# A helical minibinder against an Actinomycetes thioesterase

An isoleucine on a short helix was the landmark of this site on an Actinomycetes thioesterase, with loops supplying the surrounding surface. The binder was a 90-residue miniprotein. Every structure and binding outcome here came from computation, with no experimental measurement behind it.

Target sequence: MATPTTHDTGTAPAPAESGAPGAVHRVRIPLRISDFVGSHVNNVRFQEFSQDARMMFFREKFDVPGSRVPIALARWMEIDFRRTIAMGVPEVWVDVQTLRVGRTSYTMRTSIGSESTGPEPCAVVDTVMVVTAADEATTLEITPEERAALLGHREEAG

Starting binder: SEEIEERKELVAGAGPAYGEDEGENLFSVWYASVENPEWRERHREEIEELVESARERVERLLKKVKDEKQRKGLEVLLEMVDELEELLEE

Structure prediction before any mutation:
């Protein structure tokens, strides 16, 4: 029978809260005719724009001296389709933002729109990413350096 | 305009033969090319490939398809192909 422990270490302060969203980073992705089904951007392409934009964000934030690029897999994805993007639009913008960073996972929002459709996004994609080892099976804890980069608290390389 | 909407409706008639998404896509490329010369120039190579493929497909289907509604839609698609080829010569 395990003995109940009442030992109060009292010594481990709670980690500082890090629930504030990170900075917004905008990337631009040119559209090709093959991105369209019928008269509008294929809905499947929004997931790919989200992925491409997240990768562009990672390259900027994690491709600096002393940083490693974490391996992360998408665990969960939500897409809110708000407006179509019509044939003739030359590119989309994607706003990439880390919404929250947990122990082994983080949530990124990629808001996708175009100059032709006004300032509001045409689609919003929220993706939960889980950091793993190279085996893509073992979860790893997010380091303080990775957390800072995800949230935009690191100094950018000049 | 009323003429553009009529053409769109006729193109939809080709759907069973040509493909509904494919027909709408060609219509949309045609419309964007007419309305936006800068966009047309940006995508010139892609449009040229699409037009070449579309012409071959439409001409092949016109040899086989009997349904009058579908044939009318195919003829409108061919008109748009002709118009796109003319625009690409500008």

In the starting model, binder helix 2 ran along target Val37, Gly38 and Ser39 and reached Ile33 and Met87, while helix 3 met target Arg32, Ile33, Met87, Gly88 and Pro90. Each mutant was built on the working design, the best so far, and compared with it.

## The Met87 loop and its surroundings

Checked in silico, A32V looked like a large upgrade. Binder Ala32, on helix 2, had only grazed target Met87 and Gly88, whereas Val32 rested against both. Its extra methyl groups probably filled a gap beside the loop, burying more nonpolar surface. A32V was carried forward.

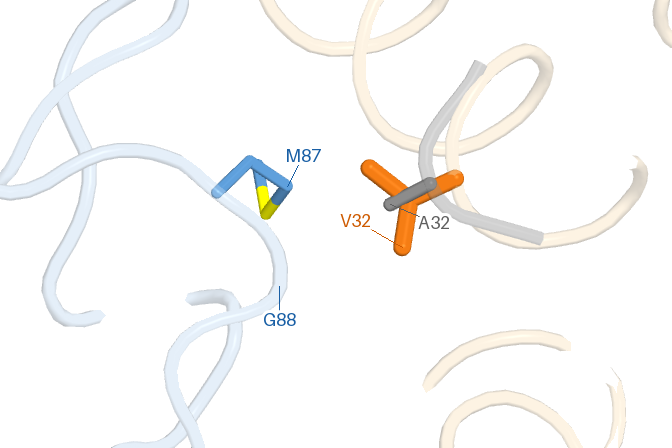
A32V beside target Met87 and Gly88, with the old side chain gray, the new one orange and target residues blue. In every panel, a dashed line is a polar contact in that particular model; the text counts only contacts that most of the models share.

Next to the working design, the R42Y and I47Y mutant was predicted to bind far worse. On helix 3, binder Arg42 had lain against target Pro90, and Ile47 had brushed target Ile33. The mutant had no reliable docked model, so crowding by either aromatic ring was only a possible explanation.

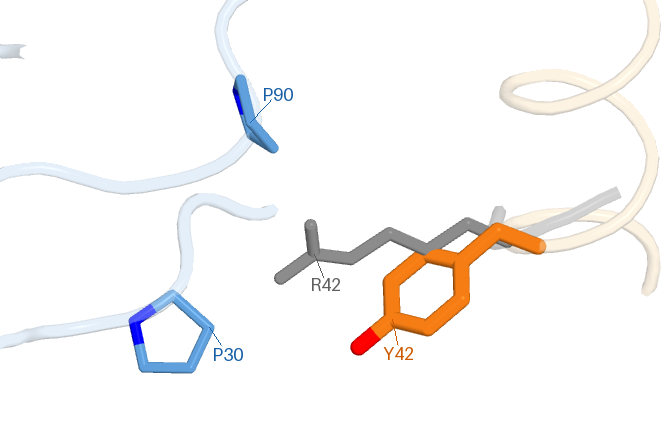
R42Y overlaid on the earlier pose, with target Pro30 and Pro90.

## The backbone around Ile33

N25K with V58A made the binder stick more tightly in the prediction. Binder Asn25, on helix 2, had touched target Gly38 and hydrogen-bonded to its backbone. Lys25 still touched Gly38, but also lay against target Ile33 and Phe36 and bonded to their backbones instead. Lysine's long, flexible chain and terminal amine suit carbonyl oxygens set some distance away. Position 58, on helix 3, had no lasting target contact, so lysine was the likelier cause, though it was not tested alone. Both changes joined the working design.

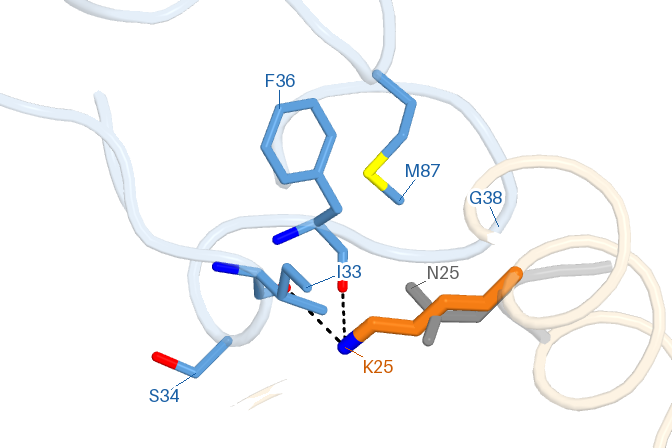
N25K with target Ile33, Ser34, Phe36, Gly38 and Met87.

With E46D, the modelled hold on the target loosened sharply. Binder Glu46, on helix 3, had leaned on target Arg32 and Ile33 and hydrogen-bonded to the backbone of Ile33 and Ser34. Asp46 merely skimmed Ile33, the binder shifted, and its Val29 lost contact with Ile33. Aspartate keeps the charge but is a methylene shorter, which suggested that reach mattered here.

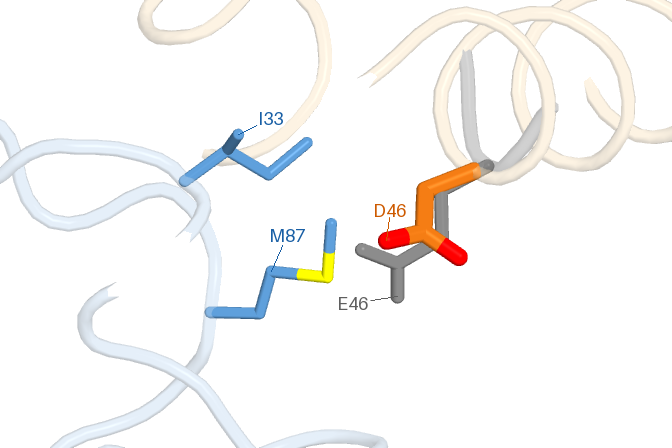
E46D near target Ile33 and Met87, with the old binder overlaid on the new pose.

## The Val37 edge

The predicted affinity of the D21N and R57K mutant came out about even. On helix 2, binder Asn21 sat against target Val37 just as Asp21 had. Position 57, on helix 3, kept its positive charge and had no persistent target contact in either form. Neither change was kept.

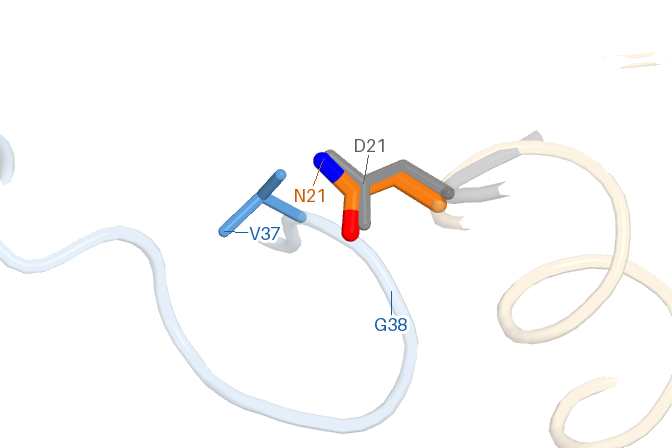
D21N from the double mutant, with target Val37 and Gly38.

D21N alone seemed binding-neutral in the model. The contact with target Val37 again survived, as might be expected when a similarly sized side chain meets a nonpolar partner with no use for its charge. Asp21 was retained.

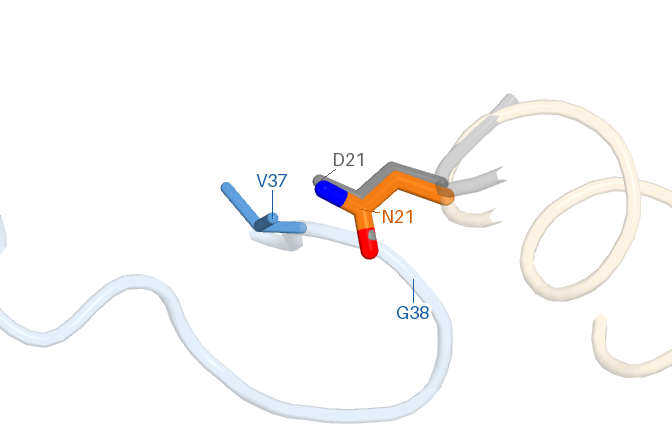
D21N as a single change, with target Val37 and Gly38.

## Across Ile33, Gly38 and Met87

Tested computationally, K25M with I47L looked like a severe downgrade. No dependable pose emerged. Methionine approaches lysine's length but lacks the amine that had bonded to the target backbone. Leucine also moved the branch point of binder Ile47, which in the working design sat against target Ile33. Either could have contributed.

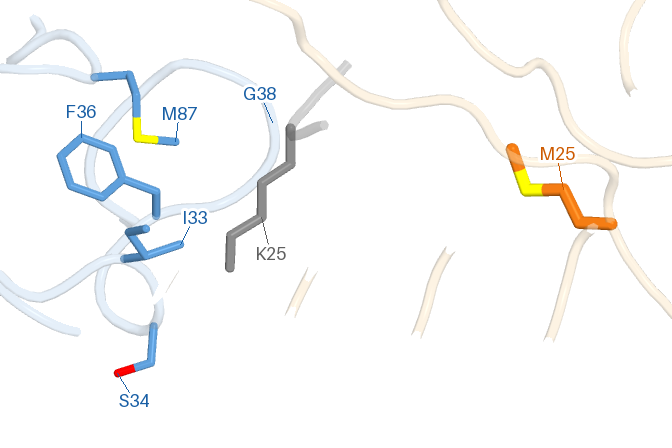
K25M overlaid on the earlier pose, with target Ile33, Ser34, Phe36, Gly38 and Met87.

Compared with the working design, the K25Y and S28G mutant was expected to bind much more weakly. It could not be placed with confidence. Tyrosine put a rigid ring where the lysine had reached target Ile33 and Phe36. Glycine removed the binder Ser28 side chain that had met target Ser39 and Met87, and may also have destabilized helix 2.

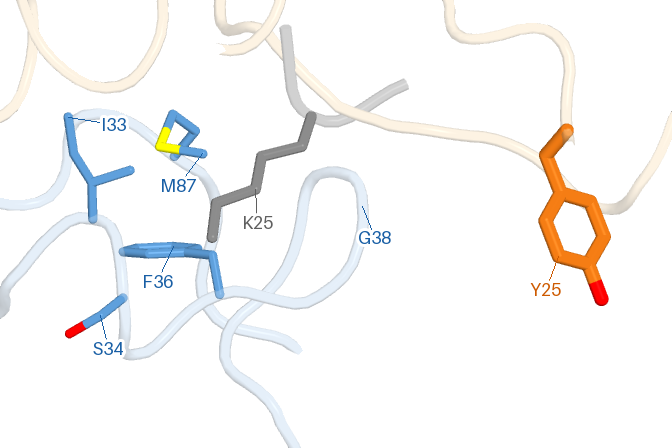
K25Y overlaid on the earlier pose, with target Ile33, Ser34, Phe36, Gly38 and Met87.

Put simply, K25H with V32W made the modelled binder stick far less tightly. Binder His25 kept the hydrogen bond to the target Ile33 backbone and touched Phe36, Gly38 and Met87, but lost the bond to Phe36 and the packing against Ile33. Binder Trp32 kept valine's partners, Met87 and Gly88, and added a bond to the Met87 backbone. That gain evidently did not offset histidine's shorter reach, tryptophan's bulk, or both.

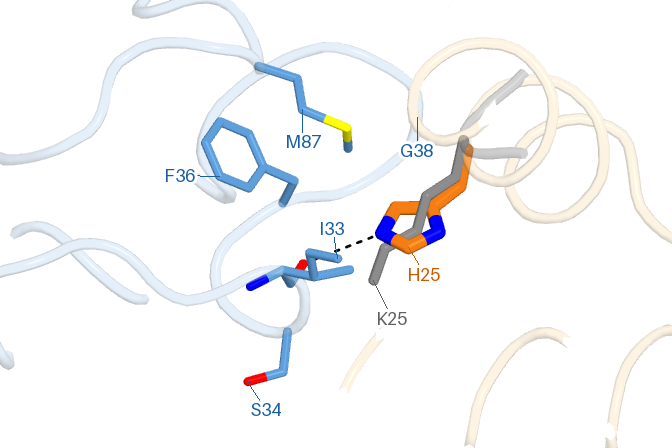
K25H with target Ile33, Ser34, Phe36, Gly38 and Met87.

With E24M and E46F, the predicted grip slackened greatly. Binder Glu24, on helix 2, had touched target Gly38 and Ser39 and hydrogen-bonded to Ser39, while Glu46 had held the backbone of Ile33 and Ser34. Neither nonpolar replacement could be expected to reproduce those bonds. No credible pose remained, and the two effects could not be separated.

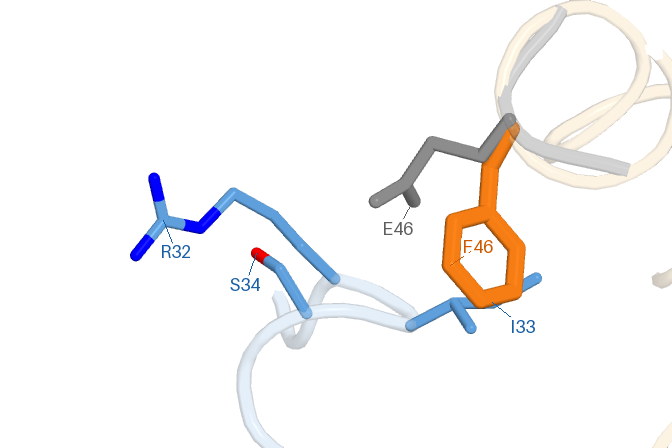
E46F overlaid on the earlier pose, with target Arg32, Ile33 and Ser34.

The computed affinity of the K25I and I47F mutant came out far behind. Its placement on the target was uncertain. Isoleucine at binder position 25 offered neither lysine's length nor its hydrogen bonds, and phenylalanine at 47 may have been too large for the space beside target Ile33.

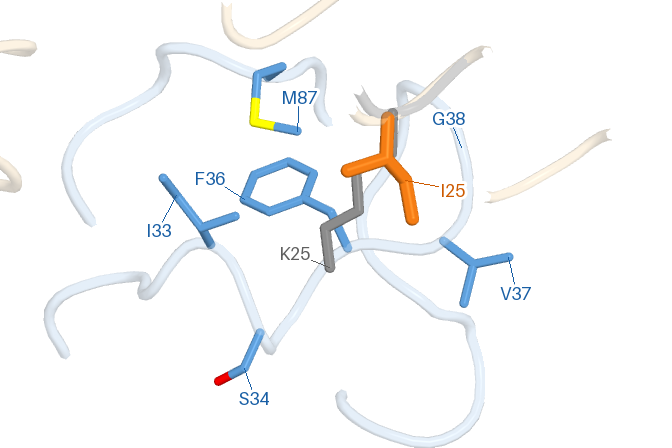
K25I overlaid on the earlier pose, with target Ile33, Ser34, Phe36, Val37, Gly38 and Met87.

## Helix 3 beside Gly88

W39Y seemed to leave predicted binding about where it was. Binder Trp39 had spanned target Ile33, Met87 and Gly88, while the smaller Tyr39 kept only Gly88. The contacts did not explain why this cost so little, though binder Val29 may have covered Ile33 and Met87 well enough. Trp39 stayed.

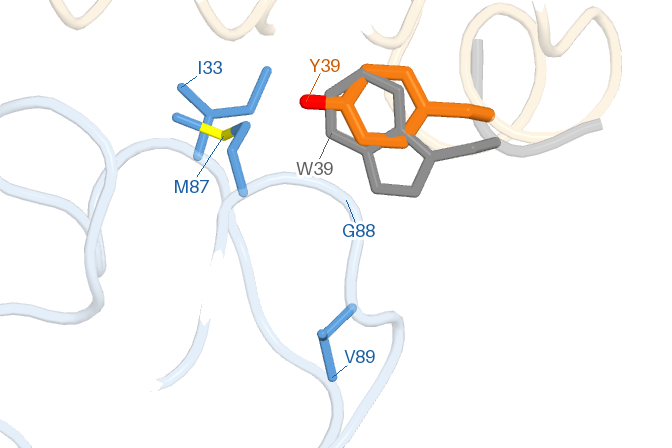
W39Y with target Ile33, Met87, Gly88 and Val89.

## From Val37 back to Arg32

In silico, D21M with E46N looked like a major step down. No trustworthy pose was found. Methionine replaced the binder aspartate beside target Val37, and asparagine both shortened and neutralized binder Glu46. Given the E46D result, failure to reach the backbone of target Ile33 and Ser34 was a plausible cause, though D21M could not be excluded.

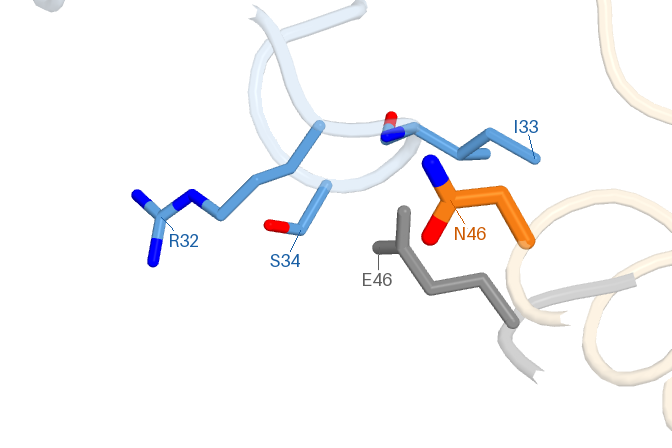
E46N overlaid on the earlier pose, with target Arg32, Ile33 and Ser34.

Against the working design, the D21M and K25E mutant was predicted to bind far more poorly. Binder Met21 preserved the contact with target Val37. Binder Glu25 touched only Gly38, having lost lysine's packing and hydrogen bonds at Ile33 and Phe36. A carboxylate cannot donate hydrogen bonds to carbonyl oxygens and tends to repel them, making K25E the stronger suspect.

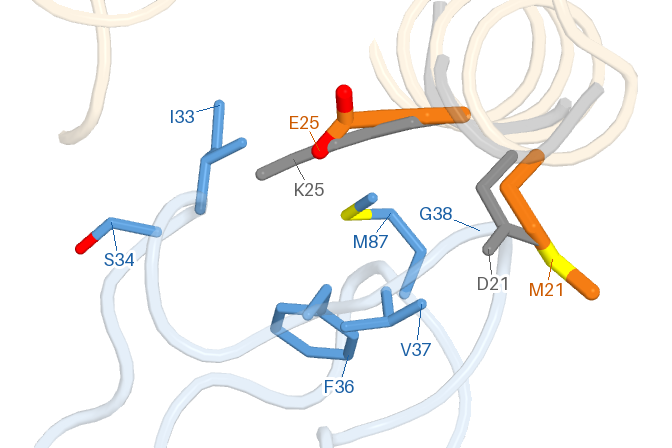
K25E and D21M with target Ile33, Ser34, Phe36, Val37, Gly38 and Met87.

K25L with Y31K made the binder stick less tightly in the model. Binder Leu25 still met target Ile33 and Gly38, but no longer touched Phe36 or bonded to the backbone. Binder Glu46 also lost its bond to target Ser34. Position 31, on helix 2, had no stable target contact before or after, so the likelier reading was that leucine replaced only part of lysine's role.

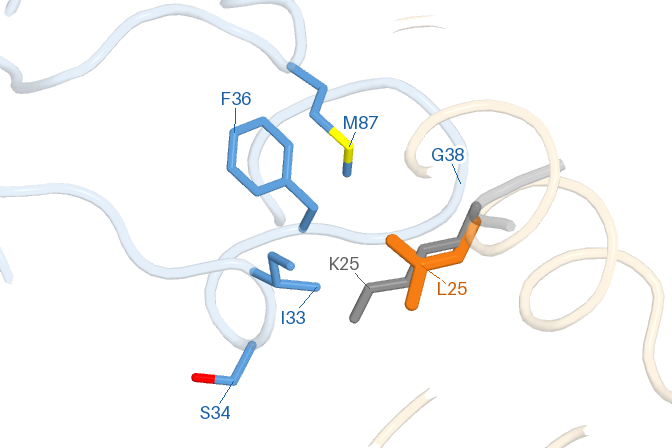
K25L with target Ile33, Ser34, Phe36, Gly38 and Met87.

## Along Pro90, Met87 and Gly38

With W39N and R42V, the computed hold weakened drastically. The binder had no convincing pose. Its Trp39 had covered target Ile33, Met87 and Gly88, and its Arg42 had by then only grazed Pro90. A small amide may not supply the surface that tryptophan or tyrosine did, and valine is also less favorable than arginine in a helix.

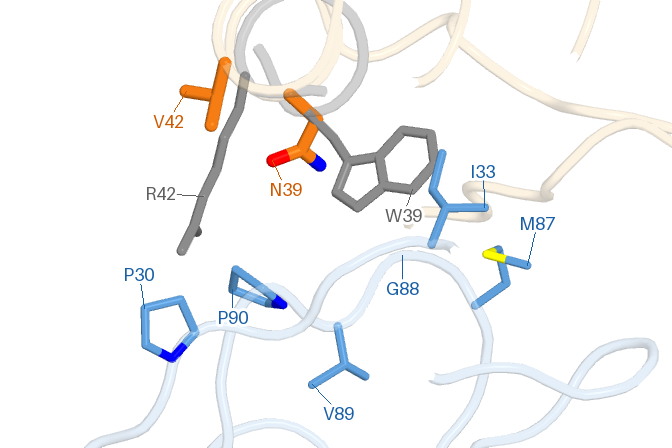
W39N and R42V overlaid on the earlier pose, with target Pro30, Ile33, Met87, Gly88, Val89 and Pro90.

The expected affinity of the S28N and I47Y mutant fell far short of the working design's. Again the docking was unreliable. Both changes enlarged binder side chains already in contact, Ser28 with target Ser39 and Met87, and Ile47 with target Ile33. Crowding was plausible at either, but neither was tested alone.

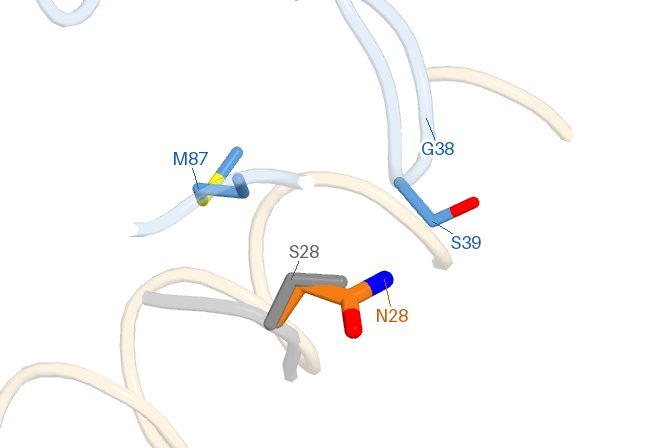
S28N with target Gly38, Ser39 and Met87.

K25F on its own seemed to hurt predicted binding badly. Binder Phe25 spread across target Ile33, Phe36, Val37, Gly38 and Met87, yet made none of lysine's hydrogen bonds. Elsewhere, binder Glu24 lost its packing against target Ser39, and Glu46 lost both its Arg32 contact and its bond to Ser34. Broader nonpolar contact apparently could not make up for the missing backbone bonds and disturbed neighbors.

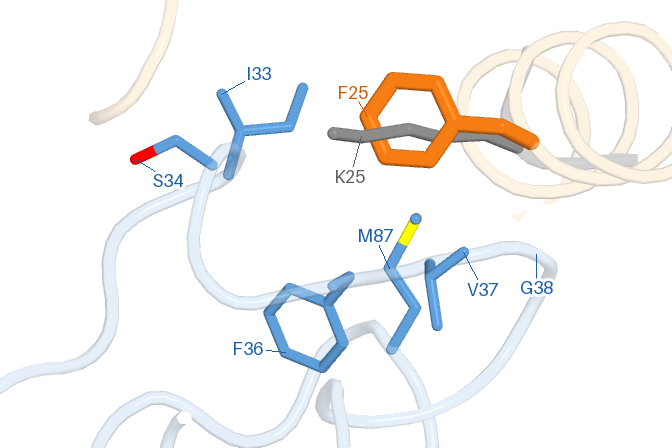
K25F with target Ile33, Ser34, Phe36, Val37, Gly38 and Met87.

## The whole interface

The best design carried N25K, A32V and V58A. It was predicted to bind far better than the start, with a confidently modelled interface.

Final binder: SEEIEERKELVAGAGPAYGEDEGEKLFSVWYVSVENPEWRERHREEIEELVESARERAERLLKKVKDEKQRKGLEVLLEMVDELEELLEE

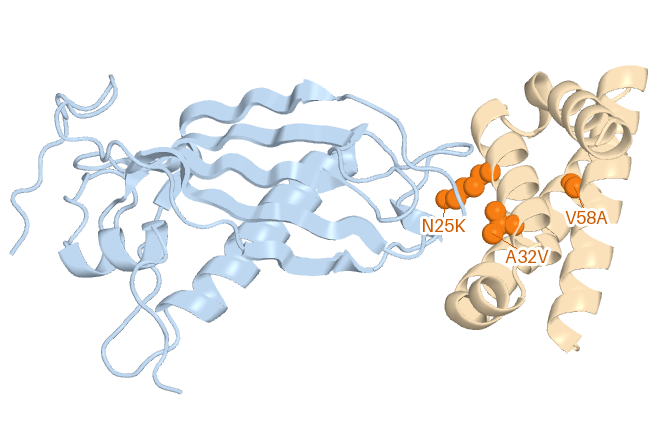
The final complex, with the target pale blue, the binder pale orange and the side chains that differ from the start as orange spheres.

The predictions favored long polar side chains that reached the target's backbone: binder Lys25 for Ile33 and Phe36, and Glu46 for Ile33 and Ser34. Valine at binder position 32 did better than alanine against target Met87 and Gly88, and position 39 accepted either tryptophan or tyrosine. Binder Val29, His43 and Ile47 completed the packing around target Ile33, while Glu24 and Ser28 met target Ser39. Position 21, beside target Val37, tolerated aspartate or asparagine.

The clearest changes to avoid were shortening Glu46 and putting phenylalanine in place of Lys25. Every other replacement of Lys25, and every change at 24, 28, 42 or 47, also fared poorly, but only in pairs, so those warnings were less certain. Overall, the models favored a binder that satisfied the exposed backbone around target Ile33 and fitted snugly against the Met87 loop.